Client: A phenylalanine juts from a strand of my target, a MarR family EPS-associated transcriptional regulator, toward a helical minibinder.

Target: MTSRQAKIQEDTNYRVMRMLEENPDLTQRELAEKLGVSVGGLNYCLKALTEKGLVKMQNFANSKNKFGYVYVLTPRGIAEKAQLTGNFLKRKMEEYEALKAEIEALKKEVTKKPQQQESR

Starting binder: DEDEDLSEEDRRAIRIIAILSALRQIKIIRKMGVRMAEENGGELTPEEREFVRELLEIARESYRAAAQ

Consultant: That is the target's Phe60. The binder's two helices cover it and neighboring strand, loop and helix residues. Every structure and outcome here is predicted, and none is measured. Each mutant alters the binder and is compared with the template, the best design so far.

Client: What about Met36→Trp/Ile58→Trp/Ser62→Phe? Met36, in the first helix, touches the target's Phe60. In the second, Ile58 meets its Gln58 and Val72, and Ser62 its Pro75 and Ile78.

Consultant: It scores far below the template. The rings reach further target residues, including Phe67, Lys56 and Ala79, but binder Ser21 loses target Ile78, and binder Gln25 loses Val72. Their combined bulk may lift the first helix.

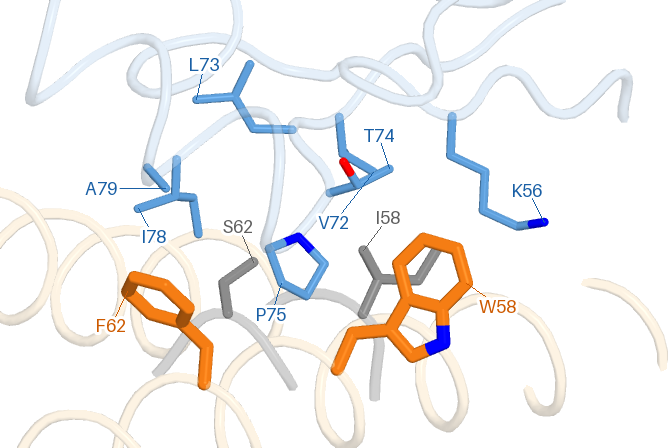
Ile58→Trp and Ser62→Phe near target Lys56, Pro75 and Ile78, with old side chains gray, new ones orange and target residues blue. Here and below, any dashes link polar atoms that lie close in one sampled model; the text counts only contacts that most of the models share.

Client: And Ile28→Met, where the first helix rests against target Glu22 and Pro24?

Consultant: Predicted affinity is higher, and this becomes the template. Methionine keeps both partners, while binder Gln25 now lies against target Leu73, and binder Met32 against Pro24. Removing isoleucine's branch probably lets the helix settle.

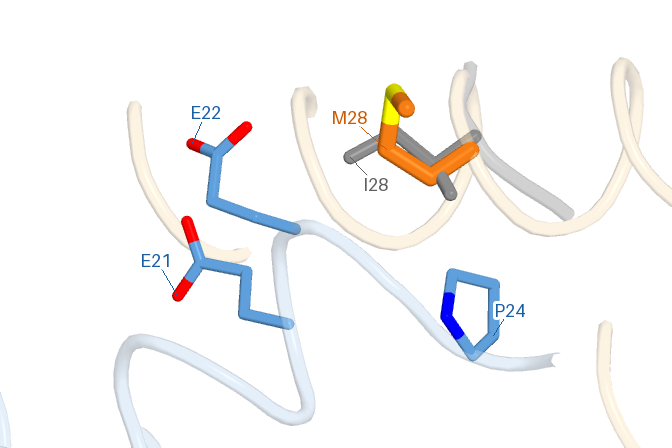
Ile28→Met beside target Glu21, Glu22 and Pro24.

Client: Phe51→Leu? That second-helix ring covers the target's Gln58, Asn59, Phe60 and Val70.

Consultant: It is greatly inferior by the score, with no reliable placement of the binder. With these particular neighbors, leucine may leave too much space unfilled.

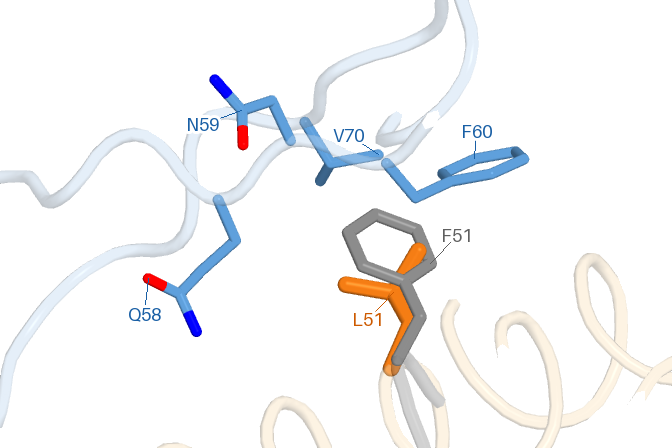
Phe51→Leu overlaid on the template's pose, by target Gln58, Phe60 and Val70.

Client: Asp3→Tyr changes a loop residue with no lasting hold on the target.

Consultant: The score hardly moves. Tyrosine reaches target Gln83, but a contact from a presumably mobile tail seems worth little.

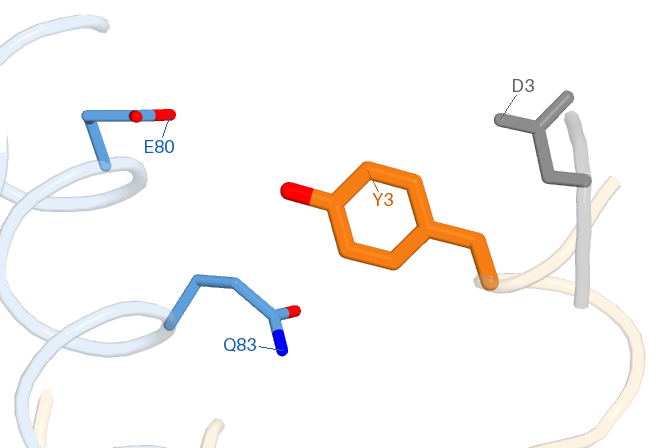
Asp3→Tyr near target Glu80 and Gln83, with the old binder overlaid on the new pose.

Client: Take Phe51→Trp/Leu55→Tyr/Ile58→Val. These face the target's strands: Phe51 at Phe60 and its neighbors, Leu55 at Gln58, Val70 and Val72, and Ile58 at Gln58 and Val72.

Consultant: They are predicted to destabilize the complex severely. Trp51 and Tyr55 both miss target Val70, and Val58 shifts to target Pro75. The larger rings may fit the strands poorly, though the effects cannot be separated.

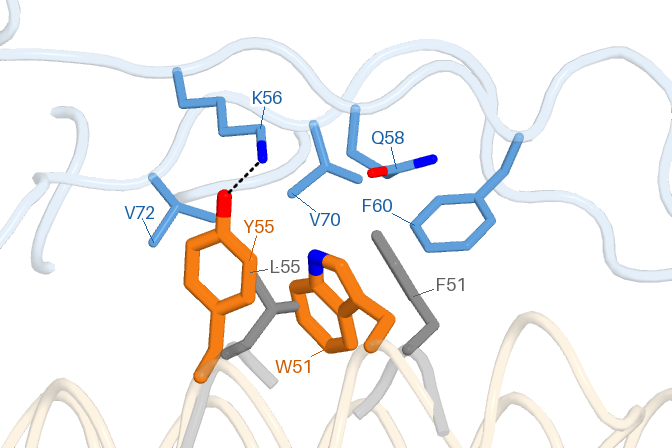
Phe51→Trp and Leu55→Tyr by target Phe60, Val70 and Val72, with the old binder overlaid on the new pose.

Client: Arg35→Lys? The first-helix arginine forms a salt bridge with target Asp25.

Consultant: Predicted affinity is essentially unchanged. Lysine only brushes Asp25, so the bridge appears dispensable.

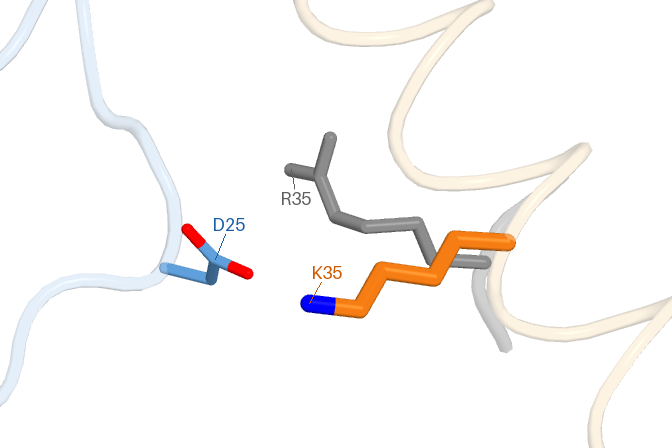
Arg35→Lys opposite target Asp25.

Client: How does Met32→Tyr fare, a turn earlier, against the target's Pro24 and Asp25?

Consultant: It scores level with the template. Tyrosine keeps both and adds target Val70, suggesting room for a ring but no reward.

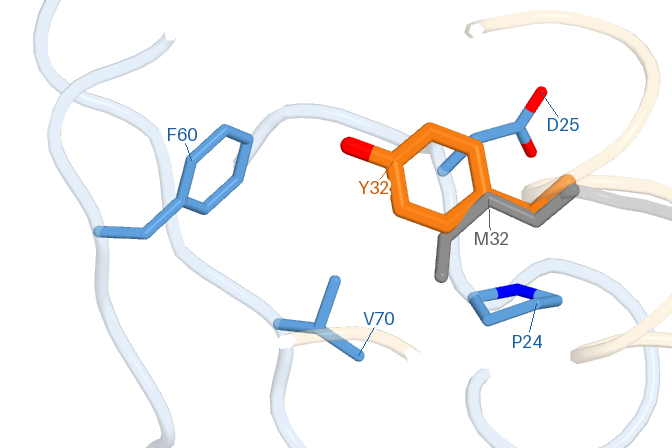
Met32→Tyr among target Pro24, Asp25, Phe60 and Val70.

Client: Consider Arg24→Tyr/Arg35→Tyr/Glu54→Leu. In this template the arginines pair with target Glu22 and Asp25, respectively, while second-helix Glu54 grazes target Gln58.

Consultant: Predicted affinity is much lower. Tyr24 lies against the target's Glu21 and Glu22, Tyr35 finds no stable partner, and Leu54 stays marginal. Removing both positive charges opposite an acidic patch is a plausible cause.

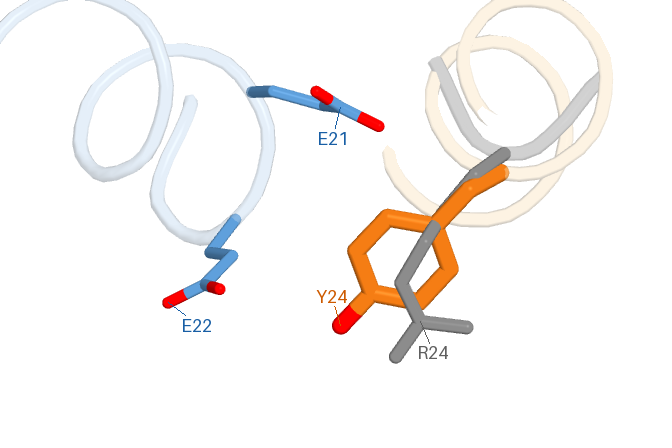
Arg24→Tyr beside target Glu21 and Glu22.

Client: Ala22→Ser/Gln25→Leu/Ala65→Leu? The alanines skim target Ile78 and Pro75, respectively. Gln25, midway along the first helix, touches target Val72 and Leu73 and hydrogen-bonds to the Leu73 backbone.

Consultant: This falls far below the template and has no dependable docking. Leucine cannot make that hydrogen bond, which may matter, but the other substitutions could contribute.

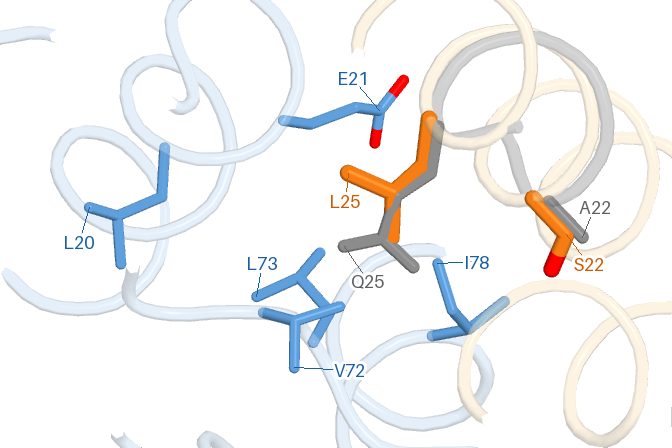
Gln25→Leu and Ala22→Ser overlaid on the template's pose, near target Val72, Leu73 and Ile78.

Client: What of Ile17→Leu/Gln25→Ser/Leu55→Ile? Ile17 sits against the target's helical Ala82 and Thr85, Gln25 bonds to its Leu73, and Leu55 covers its Gln58, Val70 and Val72.

Consultant: By the score it is far inferior. The binder docks differently: Leu17 disengages, Ser25 just reaches target Gly86 and Leu89, and Ile55 meets target Leu89 and Met93. Serine may be too short to anchor the original arrangement.

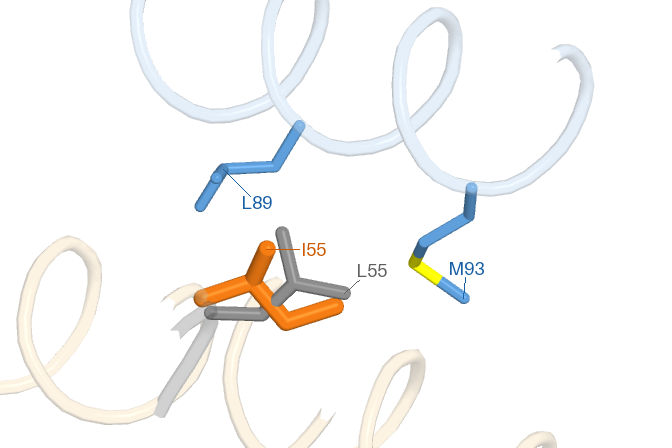
Leu55→Ile by target Leu89 and Met93, with the old binder overlaid on the new pose.

Client: And Ile58→Val alone, at the target's Gln58 and Val72?

Consultant: It makes no appreciable difference to the score. Valine gives up Gln58 but keeps Val72, which apparently suffices. That points toward the rings at 51 and 55 in the earlier combination.

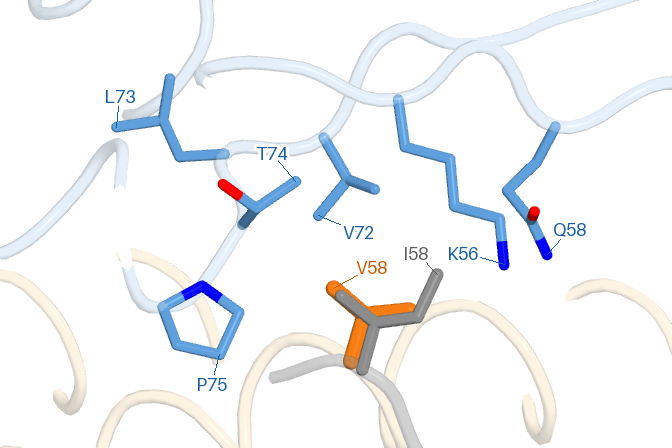
Ile58→Val near target Gln58 and Val72.

Client: Ala18→Leu? This first-helix alanine lightly contacts target Ile78 and Ala82.

Consultant: A large destabilization is predicted, and no convincing arrangement emerges. The helices probably approach too closely here to admit leucine.

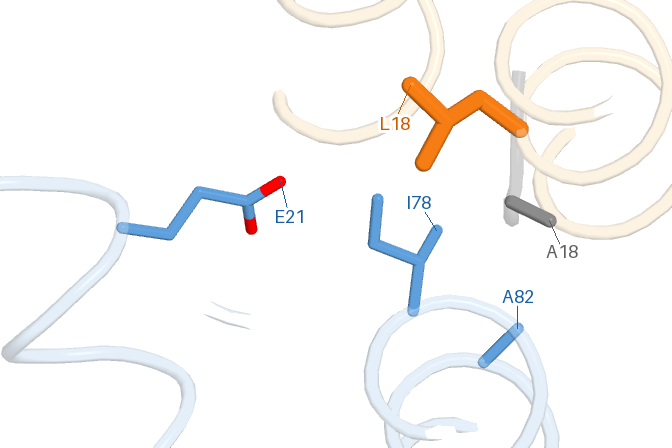
Ala18→Leu beside target Ile78 and Ala82.

Client: Gln25→Glu keeps the shape of the residue that meets target Val72 and the Leu73 backbone.

Consultant: Predicted affinity drops sharply, and the binder's position becomes uncertain. Glutamine's amide can donate a hydrogen bond to a backbone carbonyl. Charged glutamate cannot, and it would likely be costly to bury.

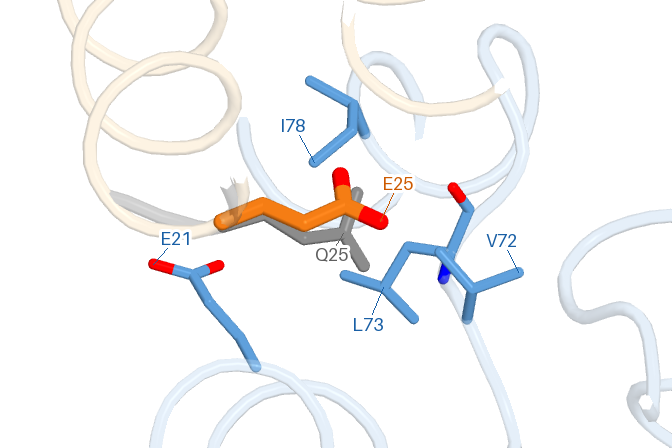
Gln25→Glu overlaid on the template's pose, near target Val72 and Leu73.

Client: Met28→Ser/Phe51→Met/Leu55→Met? Met28 touches the target's Glu22 and Pro24, Phe51 its Gln58 through Phe60 and Val70, and Leu55 its Gln58, Val70 and Val72.

Consultant: This is superior by the score and becomes the template. Ser28 hydrogen-bonds to the backbone of target Glu21 and Glu22. Met51 lies against target Phe60 and Val70, and Met55 against Pro24 and Val70. Binder Arg24 also bridges to target Glu21, and binder Asn40 bonds to target Ser63. A small polar residue and flexible methionines may permit a closer fit, but none earns individual credit.

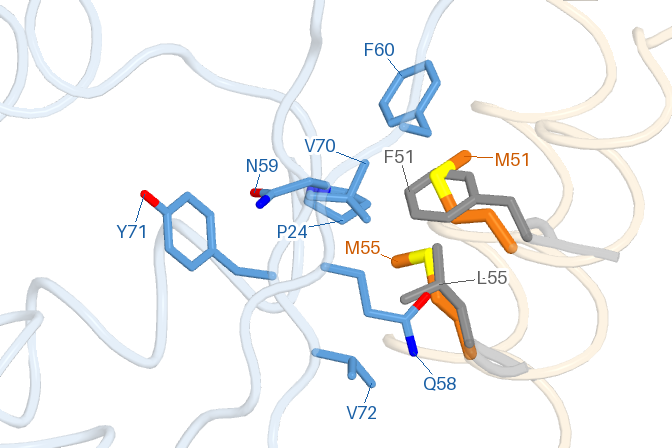
Phe51→Met and Leu55→Met among target Pro24, Phe60 and Val70.

Client: From there, Asp5→Gly/Met36→Trp/Met51→Leu? Asp5 is an unengaged loop residue. Both methionines touch target Phe60, and Met51 also meets Val70.

Consultant: The score is comparable, so the template stays. Gly5 remains free, Trp36 keeps Phe60 while adding target Val70 and a hydrogen bond to target Asp25, and Leu51 adds target Gln58. Leucine is tolerated now, perhaps because its neighbors have changed.

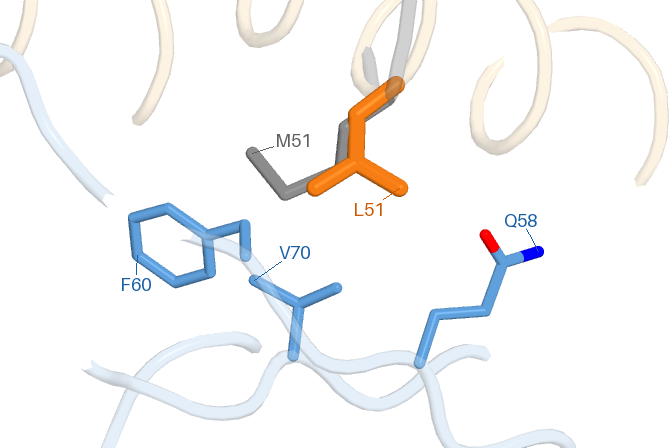
Met51→Leu by target Gln58, Phe60 and Val70.

Client: Ile14→Val/Gln25→Lys/Asn40→Gly runs along the first helix. Ile14 touches target Ala82 and Gln83, Gln25 bonds to target Leu73, and Asn40 to target Ser63.

Consultant: It scores far lower, without a trustworthy model of the complex. Lysine can donate hydrogen bonds, but its length and charge may not suit that spot. Losing the Asn40 bond could also hurt.

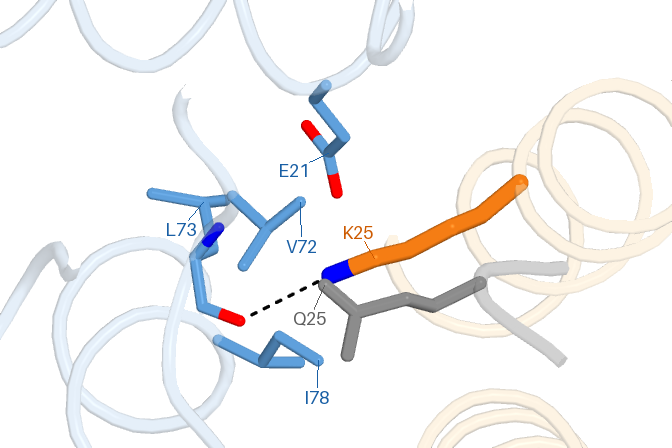
Gln25→Lys overlaid on the template's pose, near target Val72 and Leu73.

Client: What about just Ile14→Ala, opposite target Ala82 and Gln83?

Consultant: Predicted affinity holds steady, although alanine scarcely reaches either. Bulk seems unnecessary here, making Val14 an unlikely cause of the previous loss.

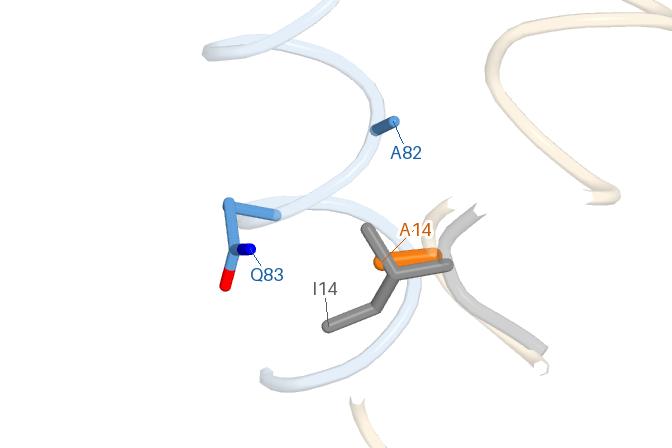
Ile14→Ala beside target Ala82 and Gln83.

Client: Glu2→Pro/Val34→Ala/Met51→Leu? Loop residue Glu2 and first-helix Val34 have no regular target partner, while Met51 meets target Phe60 and Val70.

Consultant: It scores on a par with the template. Pro2 and Ala34 remain uninvolved, and Leu51 again keeps both partners and adds target Gln58. Its tolerance therefore does not seem to depend on Trp36.

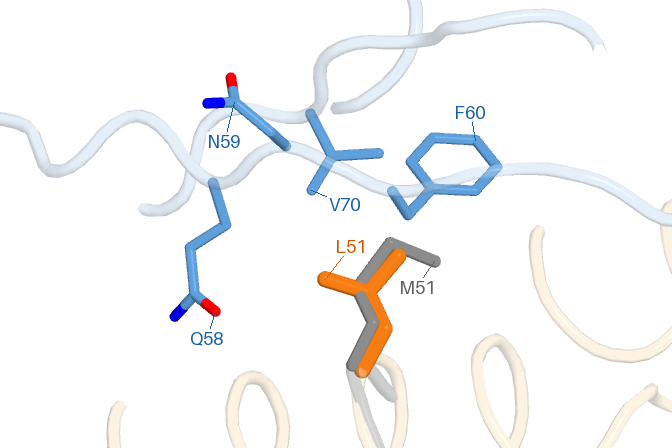
Met51→Leu near target Gln58, Asn59, Phe60 and Val70.

Client: Which design comes out best?

Consultant: The one carrying Ile28→Ser/Phe51→Met/Leu55→Met relative to the start. It scores above the starting binder and has a confidently predicted interface.

Final binder: DEDEDLSEEDRRAIRIIAILSALRQIKSIRKMGVRMAEENGGELTPEEREMVREMLEIARESYRAAAQ

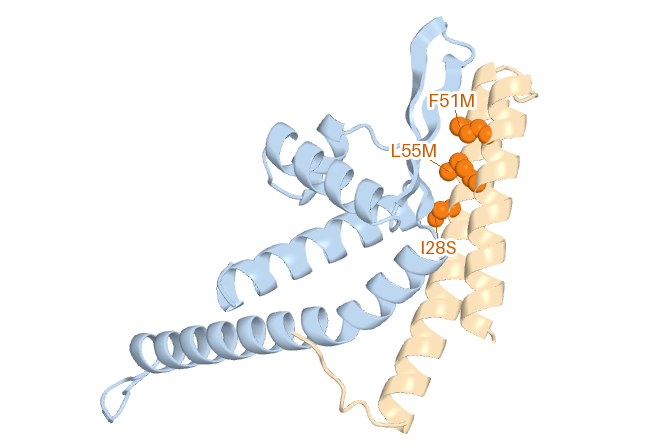
The final complex, with the target pale blue, the binder pale orange and side chains that differ from the start as orange spheres.

Client: So what does this target want?

Consultant: The predictions favor glutamine at binder position 25, bonded to the target's Leu73 backbone. Every mutant replacing it scores far lower, though only glutamate is tested alone. They favor a small residue at 18, facing target Ile78 and Ala82. They also favor serine at 28, against the backbone of target Glu21 and Glu22, together with flexible nonpolar residues at 51 and 55 over target Phe60, Val70 and Pro24. Leucine serves at 51 only in that later setting.

Positive charge opposite the target's acidic patch looks worth keeping, although Arg35's bridge alone appears optional. Binder positions 14, 32 and 58 tolerate the single changes tried, and an extra contact from the tail brings no predicted gain. Avoid bulk at 18, loss of the amide at 25, and several large rings added together along the second helix.